The target is a TetR family transcriptional regulator from a Rhodospirillaceae bacterium.

Target sequence: MSEKQRNKAESPNRKIILIDTTLSLAGELGWPSVTLQLIGKTANVPLSEVSAIFSSKWDILEAFRERTDLLLTAGKSANLSGQSAKDRLFDILMARIEIIEPWKAGIGSIARHAVAQPITGIRLFTSLNKSMECMIEHVNAKIQGPGKLIQSRGLTLIYLLVLRRWIGDHSSDLGPTMAELNERLISADQLISRICGWRKYQA

Starting nanobody, numbered sequentially: QVQLQESGGGLVQPGGSLRLSCAASGSTFSRYWFGWYRQPPGKQREWVATITVLGLTRYADSVKGRFAISRDNAKNTVYLQMNDLKPEDTAVYYCNARYPSSSSWGQGTQVTVSS

Predicted complex (target, then binder):
Amino acid sequence: MSEKQRNKAESPNRKIILIDTTLSLAGELGWPSVTLQLIGKTANVPLSEVSAIFSSKWDILEAFRERTDLLLTAGKSANLSGQSAKDRLFDILMARIEIIEPWKAGIGSIARHAVAQPITGIRLFTSLNKSMECMIEHVNAKIQGPGKLIQSRGLTLIYLLVLRRWIGDHSSDLGPTMAELNERLISADQLISRICGWRKYQA
Amino acid sequence: QVQLQESGGGLVQPGGSLRLSCAASGSTFSRYWFGWYRQPPGKQREWVATITVLGLTRYADSVKGRFAISRDNAKNTVYLQMNDLKPEDTAVYYCNARYPSSSSWGQGTQVTVSS
Repeated sequence: MSEKQRNKAESPNRKIILIDTTLSLAGELGWPSVTLQLIGKTANVPLSEVSAIFSSKWDILEAFRERTDLLLTAGKSANLSGQSAKDRLFDILMARIEIIEPWKAGIGSIARHAVAQPITGIRLFTSLNKSMECMIEHVNAKIQGPGKLIQSRGLTLIYLLVLRRWIGDHSSDLGPTMAELNERLISADQLISRICGWRKYQA
Repeated sequence: QVQLQESGGGLVQPGGSLRLSCAASGSTFSRYWFGWYRQPPGKQREWVATITVLGLTRYADSVKGRFAISRDNAKNTVYLQMNDLKPEDTAVYYCNARYPSSSSWGQGTQVTVSS
């Protein structure tokens, strides 16, 4: 392939490499130590090209979130019949956790930084809320009634509690993480039933 | 409840290959996460590989690059392709299905790697 054709075709591959390098460095060195210069050096990408794609390491983390969501939704979810909305949410959120498993150490470092830095915590919550809206829509799990106004925020809080469990879950089958998600979704489903009366999740 | 039956085990020389199958029945196959586990002689059961509902895979470090897990939702079957087998891979191999906090296990199939 010519150099021009290769450069056009490689822009998505360069994003992938920069994202993966960023998460790996966060795990190895800690999130505060990660810089665009270090990412470029480690990925063998000139800093000028890194800066052309991403303005900051936070933009790279946002791209990681977007990539994760795209992987979950790209291969159309086939069979929603016969499953409750709670079960559909369980399935997609556990799949989301499996997608991010290779970067558990990096995500753990970012999470520790967010606990120490309230502005970072708000940024991550706001970003993850976009993902939870995407997950709810993808599996057709929007609720009816008064709880719908806060559904994505409530799911974001559940997901963050599950991520906290997951960061400490070193089991091979993620049993503790699955149990936490299942318990939280059951509790949320019961609360919605009490607020909405007999109405439940609608398709 | 899903019912699981493993097959494809046997005796193989070092460097050889085997393909294990896990046939599932009784419940909706496509909603389950599947894994392969193994129990070497005199040792505790250890994790080998996992495949999610979406087909994403993870492997134990000891088998990464040599083993491949896959699923065929049309045939309700999970596979474990085992290549470049070593004597330390000798074990009873178990199929596992999980959803959500419950799990089902097969009866196991023996894999023996010896010259």

All structures and binding changes here come from computer predictions, not laboratory measurements.

Q: How does R58K affect the binder's affinity?

A: Predicted affinity increases, and this variant becomes the current lead. The starting nanobody has no reliable placement on the target, whereas K58 in CDR2 now forms a salt bridge with target E101. Both side chains are positive, so lysine's shape may simply fit better.

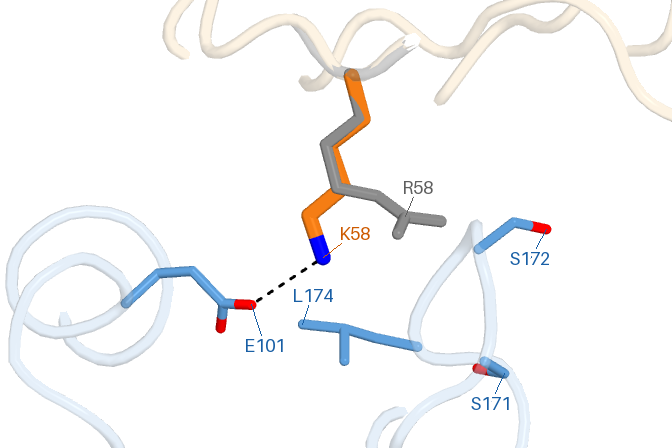
R58K near target E101 and S172, with the old binder overlaid on the new pose (old side chain gray, new orange, target residues blue). These views use one predicted model apiece and draw its polar contacts as dashes; some don't hold up in repeat predictions, and the text doesn't count them.

Q: Is R98G/Y99L/P100V at least as good as the current lead?

A: No, it is predicted to fall far short. In the lead's CDR3, R98 forms a salt bridge with target D173, Y99 hydrogen-bonds to target D91, and Y99 and P100 rest against target F90. The variant has no convincing pose. Losing the charge and hydroxyl may matter, but the three effects cannot be separated.

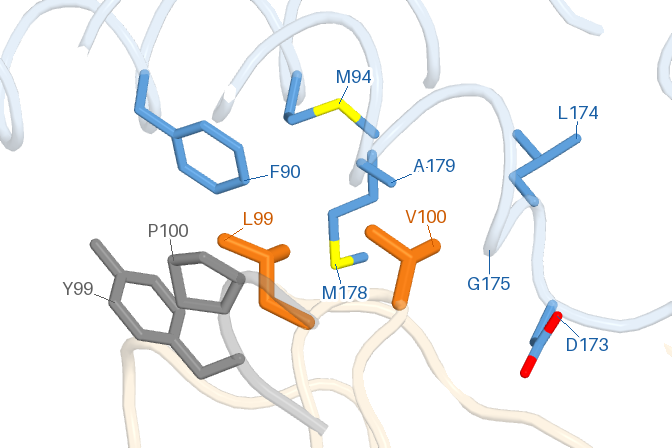
Y99L and P100V overlaid on the earlier pose, near target F90, M94 and M178.

Q: What is R31Q likely to do to binding?

A: It is expected to weaken it greatly. R31 in CDR1 lies against target Q83 and forms salt bridges with target D87 and D91. Neutral glutamine cannot pair charges with these acids, which probably explains why the variant does not dock reliably.

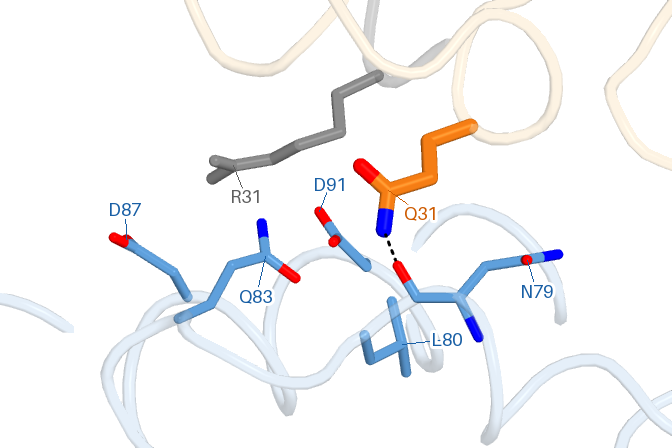
R31Q beside target Q83, D87 and D91.

Q: How does S101R rate as a substitution?

A: Very harmful, by prediction. S101 in CDR3 only grazes target M178, A179 and N182. With arginine the binder's placement becomes uncertain, perhaps because such a long side chain has no room beside this helix.

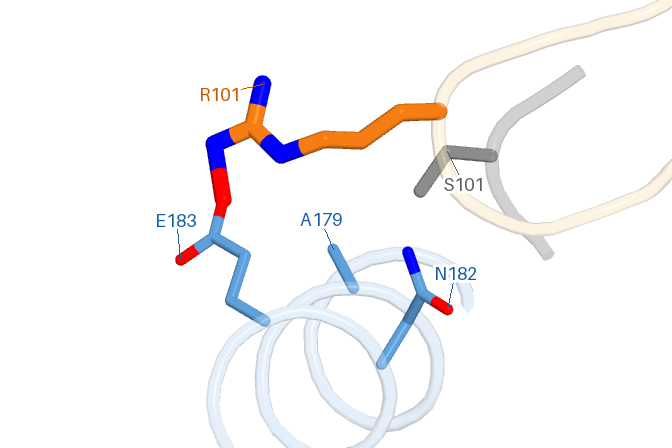
S101R beside target A179, N182 and E183.

Q: What effect does R31S/Y99P/S101R have on affinity?

A: Computed affinity drops sharply, and no dependable pose remains. The binder gives up R31's charge and Y99's hydroxyl, both of which engage target D91, along with the ring against target F90. It also carries S101R, already damaging alone, so the cost of the other two is unclear.

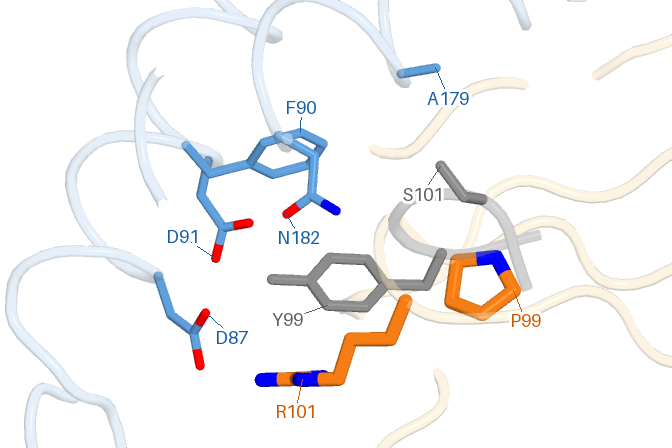
Y99P and S101R overlaid on the earlier pose, near target F90, D91 and N182.

Q: Does S101G measure up to the current lead?

A: No, its predicted binding is weaker, though the loss is smaller than with arginine. The pose is again uncertain. Serine's faint contacts with target M178, A179 and N182 hardly explain this, but glycine might make CDR3 too flexible.

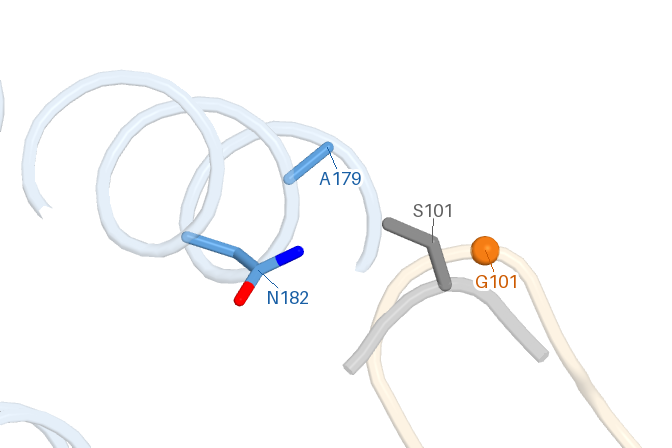
S101G beside target A179 and N182.

Q: What should T50Y do to binding?

A: The prediction is a steep decline. T50 in CDR2 just brushes target S172, and the tyrosine variant cannot be placed with confidence. A large ring may crowd the target loop that carries this serine.

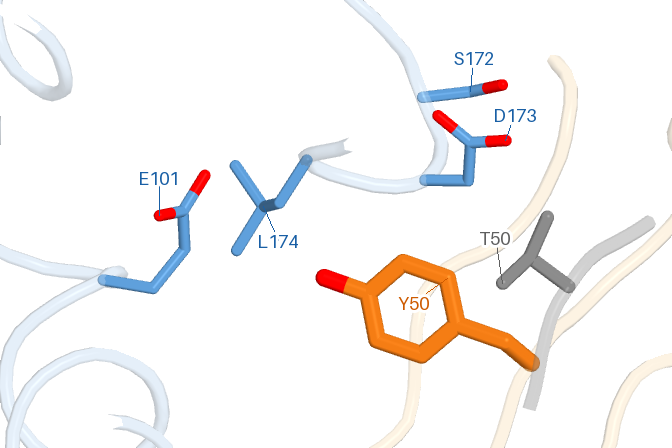
T50Y near target E101, S172, D173 and L174.

Q: How would you rate R31T?

A: Strongly harmful to modelled binding, with no clear pose. Threonine is short and uncharged, so it cannot replace the salt bridges to target D87 and D91. Together with R31Q, this suggests that polarity alone is not enough opposite these acids.

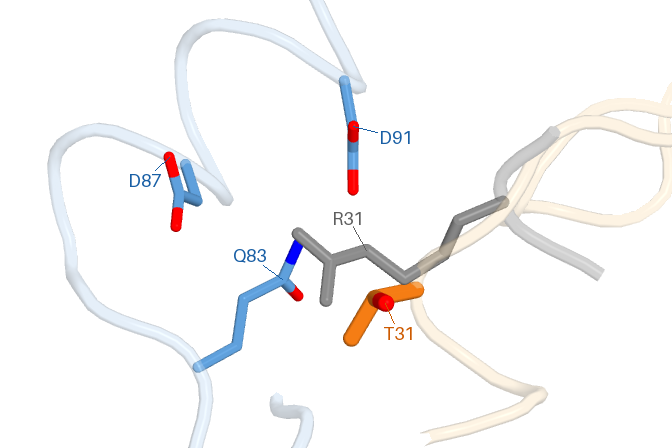
R31T beside target Q83, D87 and D91.

Q: How does affinity respond to T52N/Y99R/P100V?

A: Predicted affinity falls a long way. In the lead, T52 in CDR2 hydrogen-bonds to target E98, while Y99 and P100 cover target F90. The variant finds no trustworthy pose. Arginine might seem suited to nearby target D91, but it sacrifices the aromatic ring, and no single substitution can be blamed here.

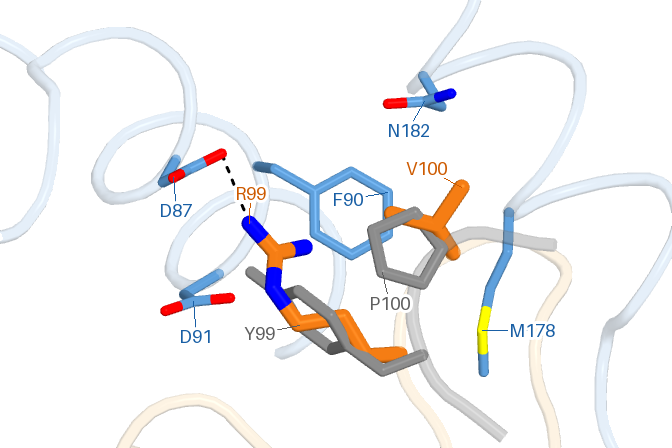
Y99R and P100V near target F90, D91 and N182.

Q: Can R98Y match the current lead?

A: No, it is computed to bind much more weakly. Binder R98 both lies against target D173 and pairs with its charge. Tyrosine offers bulk without charge, and the missing salt bridge is a plausible reason that docking becomes unreliable.

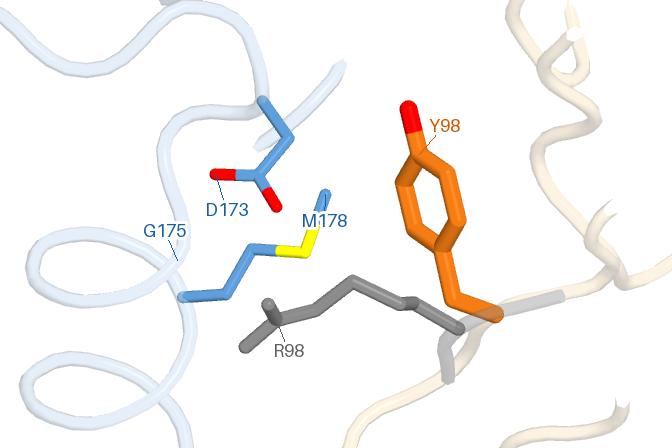
R98Y beside target D173, G175 and M178.

Q: What is P100K likely to do to binding?

A: It is predicted to enhance it greatly, making this the current lead. Lysine keeps proline's contacts with target F90 and N182 and adds a salt bridge to target D87, which apparently outweighs having the positive target K86 nearby.

Elsewhere, binder Y37 gains a hydrogen bond to target S172, and binder T50 gains one to that residue's backbone. Binder L56 shifts its packing from target E101 to E98.

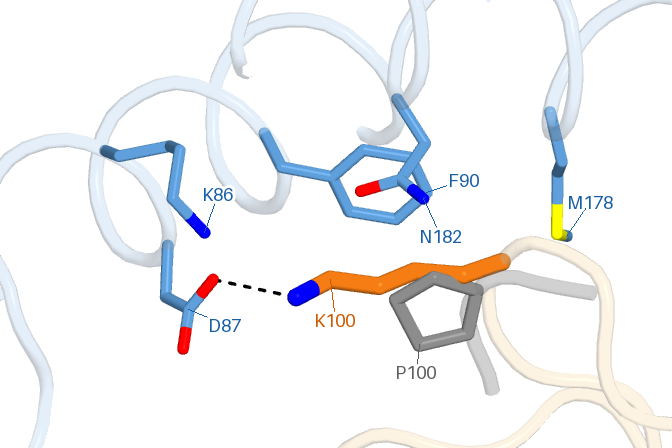
P100K among target K86, D87, F90 and N182.

Q: How does W33Y/T52A/L56S rate?

A: Beneficial, by prediction, and it becomes the current lead. Y33 in CDR1 retains tryptophan's packing against target D173, L174 and M178. Binder positions 33 and 52 lose their hydrogen bonds to target E98, but S56 now bonds to it through both side chain and backbone, and binder V53 and G55 add backbone bonds.

The smaller side chains may let CDR2 close around the glutamate, whose carboxylate is a good acceptor for backbone NH groups. The gain belongs to the three substitutions together.

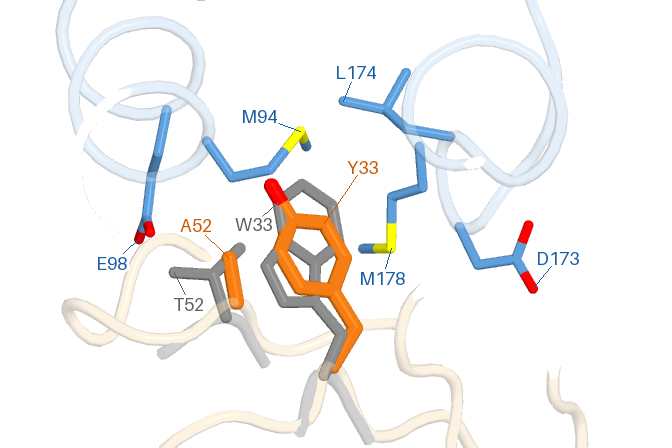
W33Y and T52A near target E98, D173, L174 and M178.

Q: What is the effect of R98N on affinity?

A: Modelled affinity decreases. Asparagine hydrogen-bonds to target D173 but loses arginine's salt bridge and its packing against target D173, G175 and M178. Binder Y99 gains contact with target D91 without making up the difference. Both charge and reach appear useful at binder position 98.

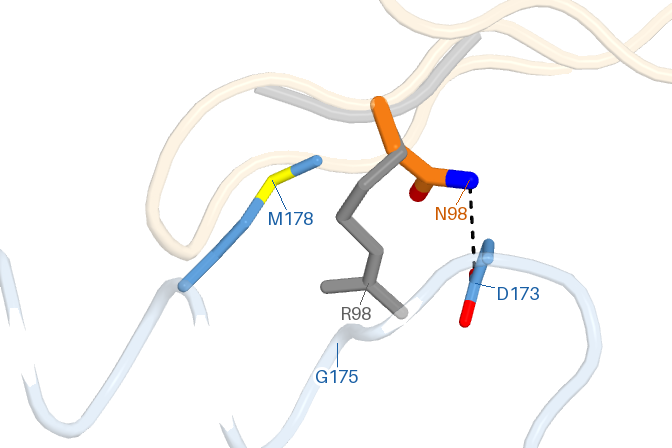
R98N beside target D173, G175 and M178.

Q: Does A52S/S56A/K100I clear the bar set by the current lead?

A: No, it is predicted to miss by a wide margin, with no settled pose. S56A removes a hydroxyl that bonds to target E98, A52S adds one near that glutamate, and K100I removes the charge paired with target D87. Either loss could contribute, though neither is tested alone.

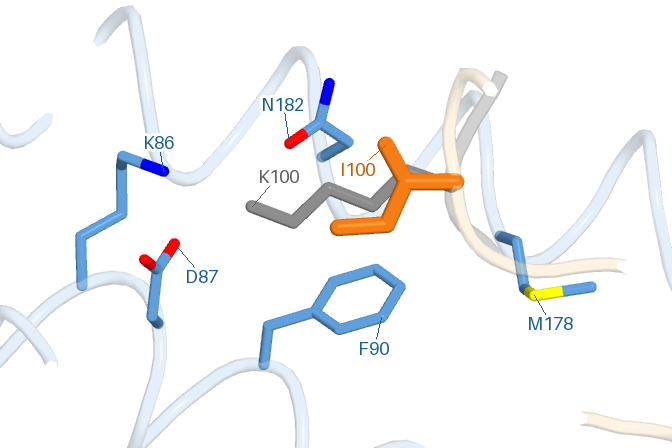
K100I among target K86, D87, F90 and N182.

Q: What would Y33I/L54S/Y99F do to binding?

A: Expected binding is far weaker, and the binder's position becomes doubtful. The variant loses the Y33 ring against target D173, L174 and M178, the L54 side chain against target A95, E98 and I99, and the Y99 hydroxyl that bonds to target D91. All three CDRs change, so the cause cannot be narrowed down.

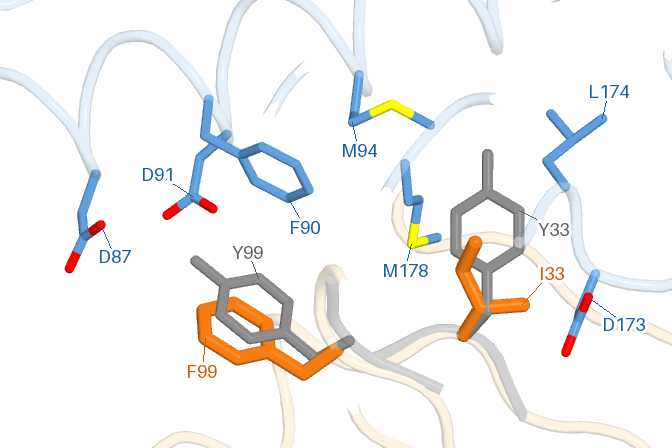
Y33I and Y99F overlaid on the earlier pose, near target F90, D91, L174 and M178.

Q: How would you rate A52G?

A: Most likely neutral for predicted binding, so the current lead keeps A52. Alanine sits against target E98, while glycine scarcely reaches it, and binder R31 also loses its packing against target D91. The alanine methyl group seems to add little.

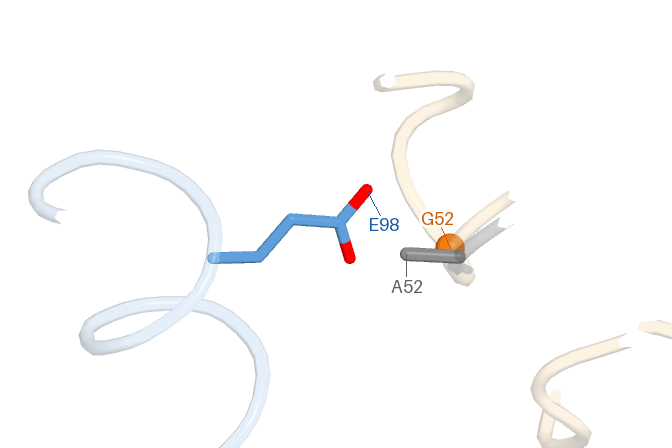
A52G beside target E98.

The best design overall carries W33Y/T52A/L56S/R58K/P100K. It has a confidently modelled interface and is predicted to bind far better than the starting nanobody.

Its sequence: QVQLQESGGGLVQPGGSLRLSCAASGSTFSRYYFGWYRQPPGKQREWVATIAVLGSTKYADSVKGRFAISRDNAKNTVYLQMNDLKPEDTAVYYCNARYKSSSSWGQGTQVTVSS

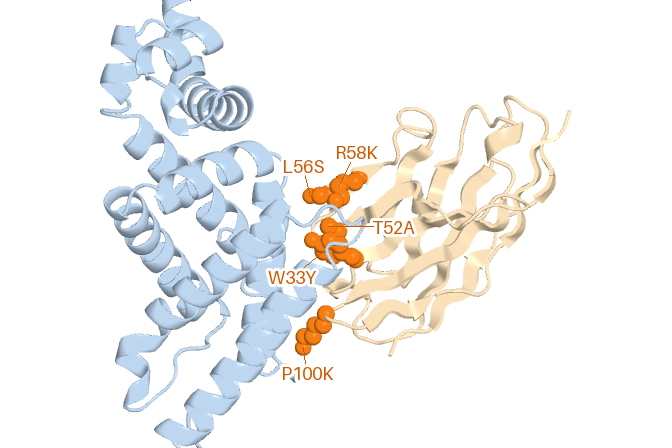
The final complex, with the target pale blue, the binder pale orange and the side chains of W33Y/T52A/L56S/R58K/P100K as orange spheres.

Q: What does this target want from a binder?

A: The predictions favor positive side chains facing its acids: binder R31 at target D91, K58 at target E101, R98 at target D173 and K100 at target D87. They also favor an aromatic residue at binder position 33 against target L174 and M178. Binder Y99 covers target F90 and bonds to D91, and binder L54 meets target A95 and I99, though both are only ever changed alongside other residues.

Around target E98, the favored CDR2 has alanine or glycine at position 52 and serine at 56, with its backbone supplying hydrogen bonds. Binder Y37, W47 and T50 hold target S172.

The predictions argue against removing the charge from binder R31 or R98, putting a bulky ring at position 50, or replacing S101 with arginine or glycine. Even a residue with little direct contact can be costly to change.